# A minibinder for a Sulfolobaceae YncE family protein

The binder covers a stretch of exposed β-strand on a YncE family protein from Sulfolobaceae, along with nearby hydrophobic side chains and an acidic helix and loop. The structures here are predictions, and every statement about binding is drawn from them rather than from measurement.

Target sequence: MPNTFIKEDEDPEYDIFVSTDNVVIYLDLRWKELEYNRVKINTDGNKIYITDSINNRIIKVISLPIRIDPLTLTYKHKNGIFILQGNKLN

Starting binder, 91 residues: GIKITVKIEIGKDENGRKKARLNIYLTDEDDPDDERYYIVNMSENPKRKKPRPMDEFVERSLELLPDDVDEDEARKILREAFDEAMKKLKQ

In silico complex, binder last:
């Protein structure tokens, strides 16, 4: 498994918003100062894994309060804020 | 009308970062079987130099809610819940 230890000052802020049909996550990567096309985001439906695609290190693991359909995970970014979205299961 | 209730739970994520879960319940007083439920999680950054911008967080939370909710009432309740959550995160 990749190293999941994240230093406190490298630990990005995030907020999770659960609506009737979907989950939206705002992830603040402004403090990382990295090219955003290096950010790789995957999910198993219970957790979101954010990794740096160049060195394959974990940037953050976010545990979801409800399960999502992994195939519906999408994301975009603006000004260092990543907005992730996935549909709730059922 | 629509009654808005917020319940706050404090916890930690997998990295030990404190977080607050705001459980938002909407109950239609004219249809008590119709309860709608929303969740907002907010994390704490102990290195934050300035307080979190309450207005931005409140507006994002307000966007979750359906159109039949009184926007001014919801904003007031959410602002109060955010303030309480931040106090609990600091305990």
């Amino acid at each position: 498994m990749p190293n999941t230890f994240i230093k406190e000052d490298e630990d990005p802020e995030y907020d999770i918003f659960v609506s009737t049909d979907n989950v939206v996550i705002y992830l603040d990567l402004r403090w990382k100062e990295l090219e955003y096309n290096r950010v790789k985001i995957n999910t198993d439906g219970n957790k979101i894994y954010i990794t740096d695609s160049i060195n394959n290190r974990i940037i953050k693991v976010i545990s979801l309060p409800i399960r999502i359909d992994p195939l519906t995970l999408t994301y975009k970014h603006k000004n260092g804020i990543f907005i992730l979205q996935g549909n709730k299961l059922n | 009308g629509i009654k808005i209730t917020v319940k706050i739970e404090i916890g930690k994520d997998e990295n030990g970062r404190k977080k607050a879960r705001l459980n938002i319940y909407l109950t239609d007083e004219d249809d008590p079987d119709d309860e709608r439920y929303y969740i907002v999680n907010m994390s704490e950054n102990p290195k934050r130099k300035k307080p979190r911008p309450m207005d931005e967080f409140v507006e994002r939370s307000l966007e979750l809610l359906p159109d039949d909710v009184d926007e001014d009432e919801a904003r007031k309740i959410l602002r109060e819940a955010f303030d309480e959550a931040m106090k609990k995160l600091k305990q």

Each step mutates the binder and is compared with the working design, the best one up to that point.

## Loops and the interface rim

Step 1 changes arginine 48 to glutamine, in a loop where the arginine forms a salt bridge with target Glu13. The variant is predicted to bind more weakly and is dropped. It has no dependable pose, which leaves the cause open.

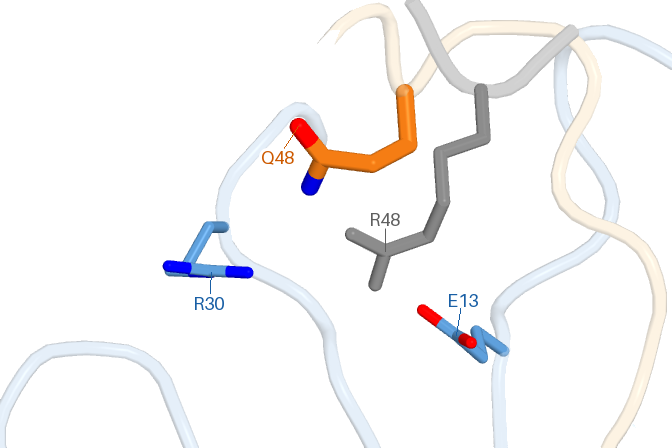
Arginine 48 to glutamine near target Glu13 and Arg30, with the old side chain gray, the new one orange and target residues blue. In every panel, a dashed line is a polar contact in that particular model; some don't hold up in repeat predictions, and the text doesn't count them.

Step 2 combines asparagine 15 to glycine, isoleucine 39 to valine, arginine 52 to isoleucine and leucine 64 to isoleucine. On the target, the asparagine touches Thr4, Ile6 and Lys60, the isoleucine Val18 and Pro65, the arginine Asp15, and the leucine Phe17 and Ser19. The set underperforms in silico and is discarded. Its placement is uncertain, and no single mutation can be blamed.

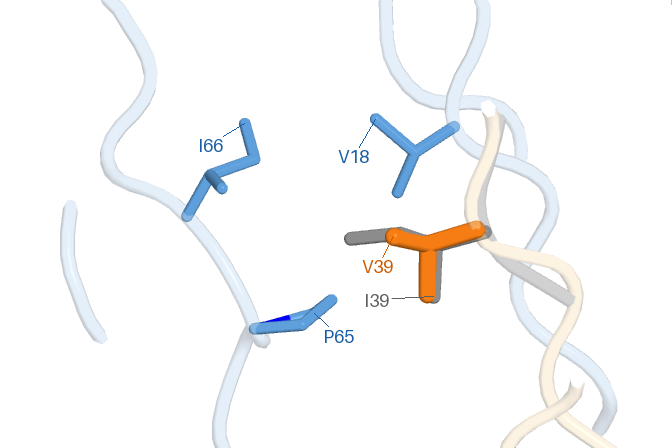
Isoleucine 39 to valine, laid onto the earlier pose, with target Val18, Pro65 and Ile66.

Step 3 takes arginine 21 to tryptophan, on the second strand, where it only grazes target Pro65. The modelled interaction gets weaker, so arginine stays. Without a trustworthy pose, contacts offer no explanation.

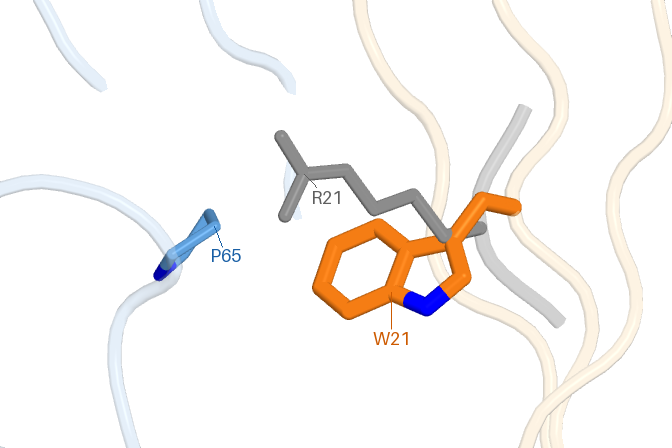
Arginine 21 to tryptophan beside target Pro65.

## The helix and the loop before it

Step 4 changes serine 61 to tryptophan, at a helix position that just reaches target Phe17. Predicted binding is about the same, and the mutation is not kept. The ring lies against target Asp15, Ile16, Phe17 and Tyr26, but binder Phe57 loses Phe17, and hydrogen bonds to target Tyr14 and Lys60 disappear. Gains and losses may cancel.

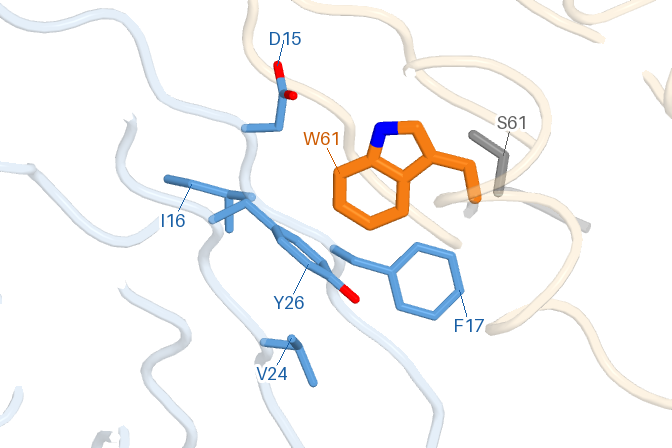
Serine 61 to tryptophan among target Asp15, Ile16, Phe17, Val24 and Tyr26.

Step 5 mutates proline 46 to valine, a loop residue resting on target Glu8. The variant performs comparably in silico and is set aside. Valine makes no lasting target contact, suggesting that the proline's contact is dispensable.

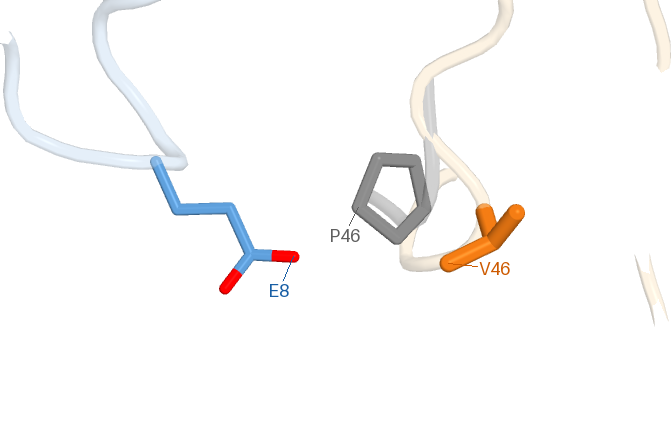
Proline 46 to valine near target Glu8.

Step 6 pairs methionine 54 to alanine with serine 61 to alanine, both in the helix. The methionine has no consistent target contact, and the serine brushes target Phe17. This is a better predicted binder and becomes the working design. The contacts are unchanged and do not explain it. Alanine favors helices, which may help, but neither mutation is tested alone.

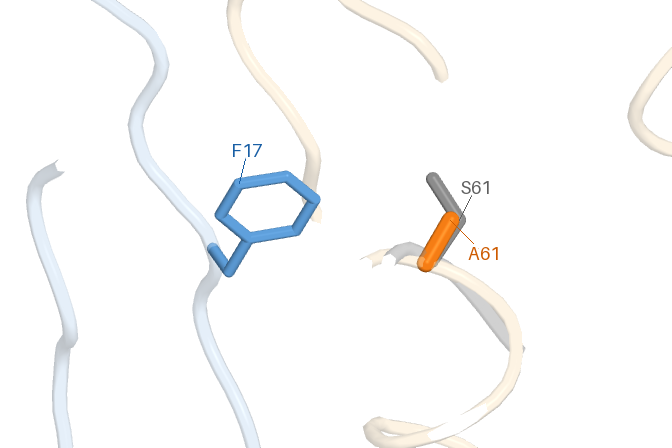
Serine 61 to alanine beside target Phe17.

Step 7 changes arginine 60 to phenylalanine, where the helix presses against target Phe17 and Tyr26. The variant is predicted to bind far more weakly and is rejected. No reliable pose emerges. Arginine can lay its flexible chain along aromatic rings while keeping its charged tip in water, which a rigid phenyl group may be unable to imitate.

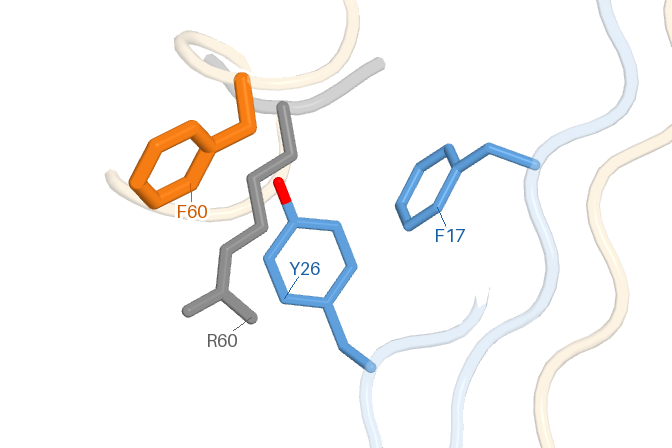
Arginine 60 to phenylalanine, laid onto the earlier pose, with target Phe17 and Tyr26.

## The strands and their surroundings

Step 8 takes asparagine 41 to isoleucine. This third-strand residue shares backbone hydrogen bonding with target Ile16 and also lies against it. The modelled interaction gets much stronger, and the mutation is carried forward. Both contacts persist, and binder Asp13 now rests on target Tyr14. Isoleucine probably helps because it favors strands and offers Ile16 a hydrophobic partner in place of a polar amide.

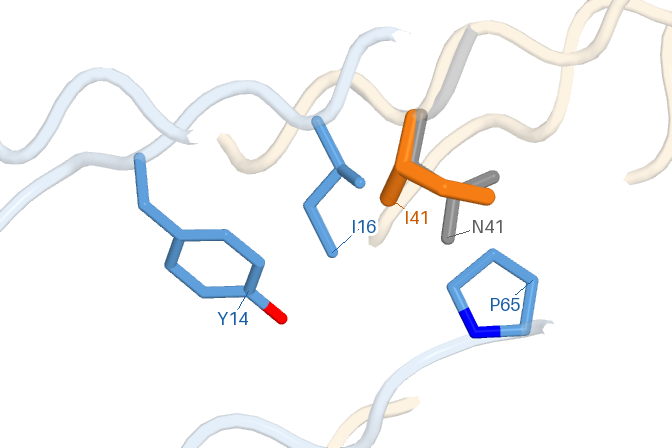
Asparagine 41 to isoleucine with target Tyr14, Ile16 and Pro65.

Step 9 changes aspartate 13 to glutamate, on the first strand. The aspartate hydrogen-bonds to target Tyr14 and forms a salt bridge with target Lys60, close to the like charge of target Asp11. Glutamate outperforms it in silico and is kept. Those contacts remain, while binder Asn15 and Arg17 gain hydrogen bonds to target Asp11 and Pro12, respectively, and binder Glu14 loses one to target Ser63. The longer side chain may reach its partners more comfortably.

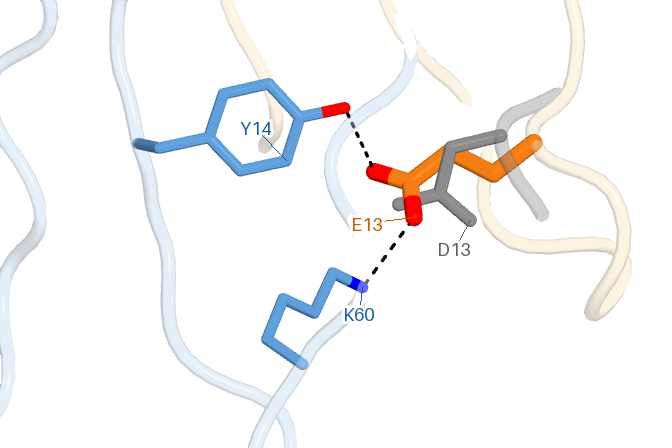
Aspartate 13 to glutamate with target Tyr14 and Lys60.

Step 10 combines leucine 22 to methionine, glutamate 44 to tyrosine, proline 53 to leucine and leucine 64 to valine. Positions 22 and 53 make no regular target contact, the glutamate sits near target Glu13, and Leu64 touches target Phe17, Val18 and Ser19. The variant is predicted to bind more tightly, and all four mutations enter the working design. Valine retains Phe17 and Ser19, tyrosine skims Glu13, and binder Arg52 gains a salt bridge to Glu13. Relief of charge repulsion is plausible, though credit cannot be divided.

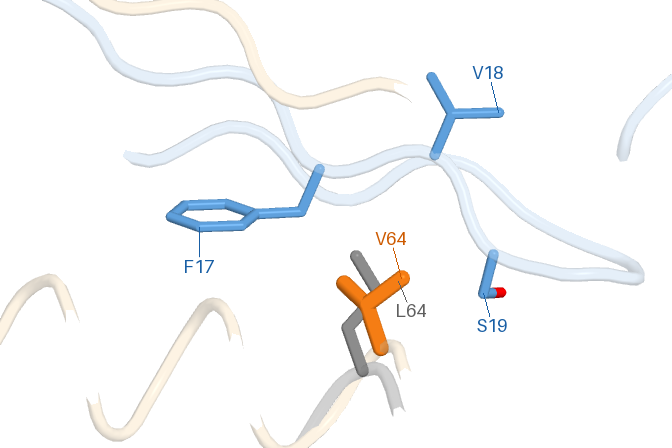
Leucine 64 to valine with target Phe17, Val18 and Ser19.

## The long loop and the paired strand

Step 11 mutates arginine 48 to tyrosine, at the salt bridge with target Glu13. The modelled interaction holds level, and arginine is retained. Tyrosine touches target Glu10 through Glu13 and Trp31, and hydrogen-bonds to target Asp28. The broader contact brings no predicted advantage, perhaps because burying polar groups has its own cost.

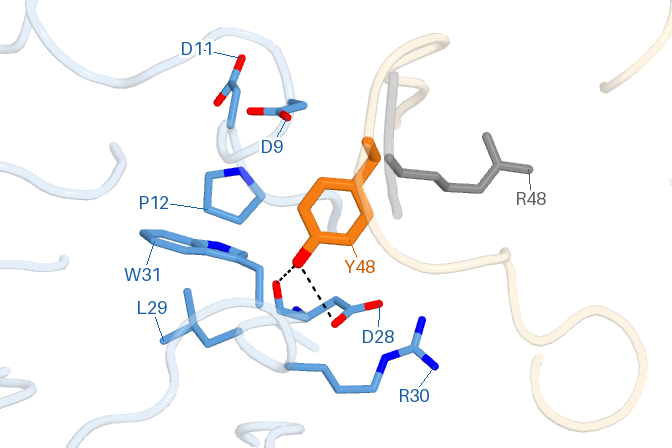
Arginine 48 to tyrosine among target Asp9, Asp11, Pro12, Asp28, Leu29, Arg30 and Trp31.

Step 12 changes isoleucine 41 to phenylalanine, which in the working design contacts both Ile16 and Pro65 of the target. The result is a poorer predicted binder and is dropped. Phenylalanine keeps those partners and the backbone pairing, but binder Ile39 loses Pro65. The ring may be too bulky to share this patch.

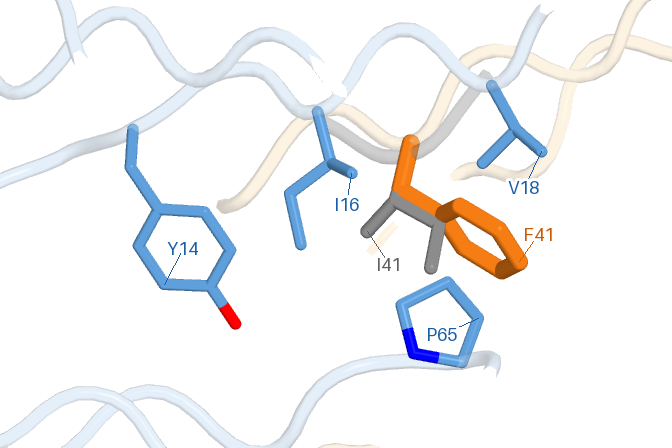
Isoleucine 41 to phenylalanine with target Tyr14, Ile16, Val18 and Pro65.

Step 13 brings valine 40 to histidine, methionine 42 to valine, lysine 49 to leucine and proline 51 to arginine. On the target, the valine contacts Phe17, the methionine lightly meets Tyr14 and Asp15, and the proline's backbone hydrogen-bonds to Arg30. The lysine has no stable partner. Together the mutations underperform in silico and are not kept. Histidine still reaches Phe17, but binder positions 50 and 51 lose Arg30, and binder Arg48 loses its salt bridge. A disturbed loop is one possible cause.

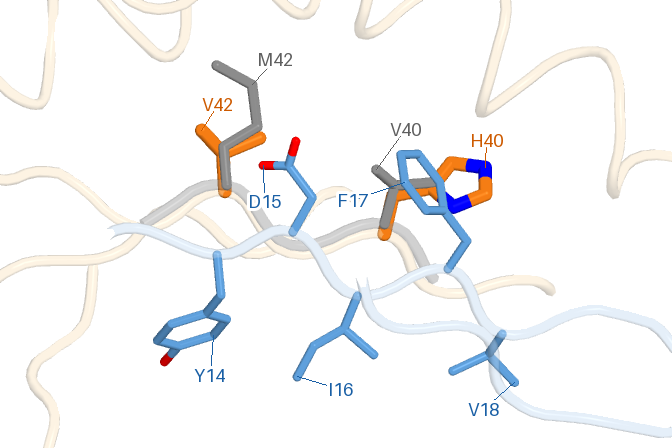
Valine 40 to histidine and methionine 42 to valine along target Tyr14 through Val18.

Step 14 changes lysine 50 to glutamate, a loop residue lying against target Arg30. Predicted binding hardly moves, so lysine remains. Glutamate forms a salt bridge with Arg30, but such a pair may gain little over contact with water.

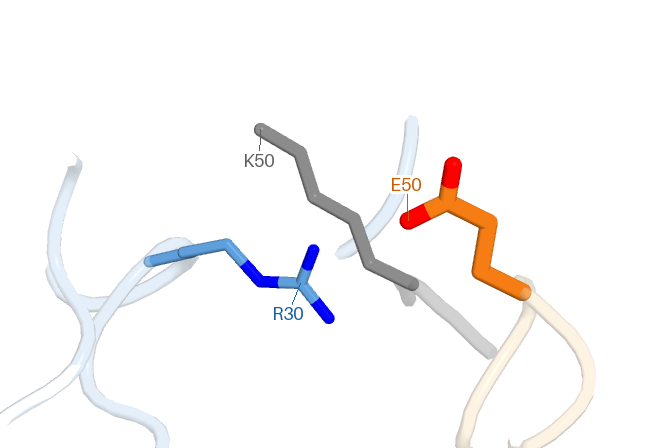
Lysine 50 to glutamate beside target Arg30.

Step 15 combines tyrosine 38 to glutamate, valine 40 to glutamine, serine 43 to methionine and lysine 47 to histidine. On the target, the tyrosine touches Ser19 and the valine Phe17, the serine hydrogen-bonds to the Tyr14 backbone, and the lysine bridges to Glu8 and touches Asp9. The modelled interaction gets much weaker, and the set is rejected. The pose shifts: target Val18 now pairs with binder position 40 instead of 39, target Ile16 pairs with position 42, and position 43 lets go of Tyr14. Histidine reaches target Glu13 and Trp31 but forms no salt bridge. The slipped strand register probably matters, though no mutation is isolated.

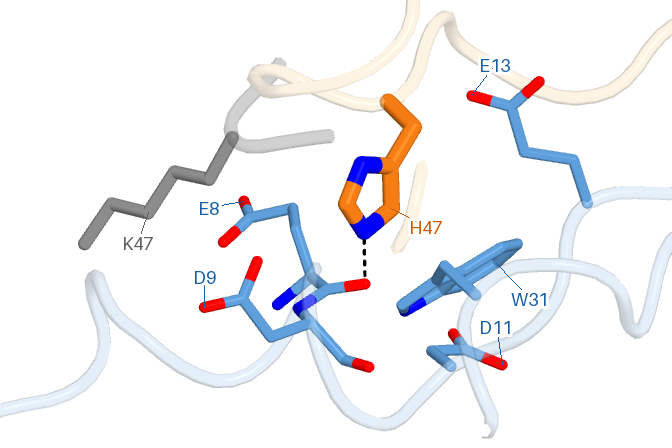
Lysine 47 to histidine, with the old binder laid onto the new pose, near target Glu8, Asp9, Asp11, Glu13 and Trp31.

Step 16 pairs isoleucine 39 to alanine with isoleucine 41 to leucine. These contact target Val18 and Ile16, respectively, and both reach target Pro65. The variant is predicted to bind more weakly and is discarded. Backbone pairing survives and leucine keeps its partners, but alanine falls short of Pro65. Reduced hydrophobic coverage or lower strand propensity could be responsible.

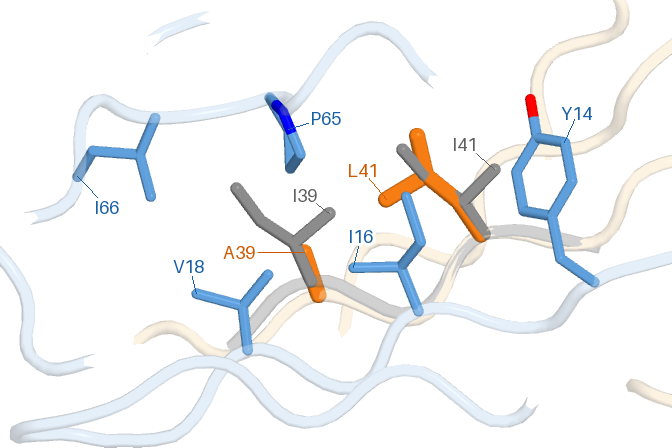
Isoleucine 41 to leucine and isoleucine 39 to alanine with target Tyr14, Ile16, Val18, Pro65 and Ile66.

Step 17 changes arginine 48 to glutamate, again at the salt bridge with target Glu13. The two are about equal in silico, and arginine stays. Glutamate still touches Glu13, despite the like charges of that residue and target Asp28. The bridge therefore seems inessential here, and its loss alone is an unconvincing explanation for step 1.

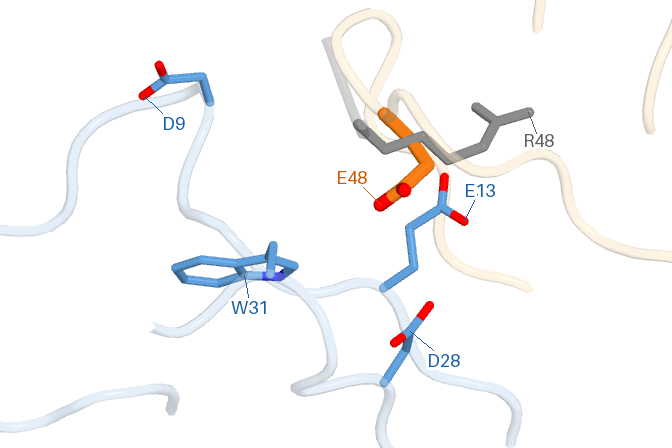
Arginine 48 to glutamate near target Asp9, Glu13, Asp28 and Trp31.

## What this target favors

The best design carries the mutations from steps 6, 8, 9 and 10. It is predicted to bind far more tightly than the start, with a confidently modelled interface.

Final binder: GIKITVKIEIGKEENGRKKARMNIYLTDEDDPDDERYYIVIMSYNPKRKKPRLADEFVERALEVLPDDVDEDEARKILREAFDEAMKKLKQ

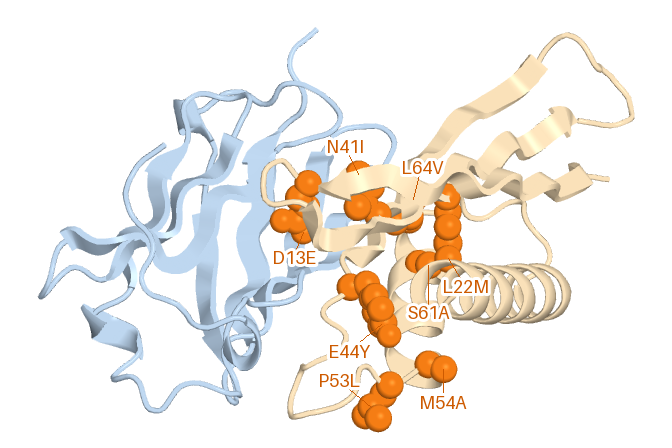
The final complex, with the target pale blue, the binder pale orange and side chains that differ from the start as orange spheres.

The predictions favor a strand whose positions 39, 41 and 43 pair with the backbone of target Val18, Ile16 and Tyr14. Isoleucines at 39 and 41 cover the hydrophobic patch around target Pro65, with the clearest support for β-branched, nonpolar character at 41. Binder Val40, Phe57, Arg60, Ala61 and Val64 surround target Phe17. Binder Glu13 suits target Tyr14 and Lys60, while binder Arg17, Lys47 and Arg52 complement the acidic edge.

The models disfavor phenylalanine at 41 or 60, and combinations that thin the hydrophobic patch or shift the strand register. Extra contacts from tryptophan at 61, tyrosine at 48 or glutamate at 50 bring no predicted gain.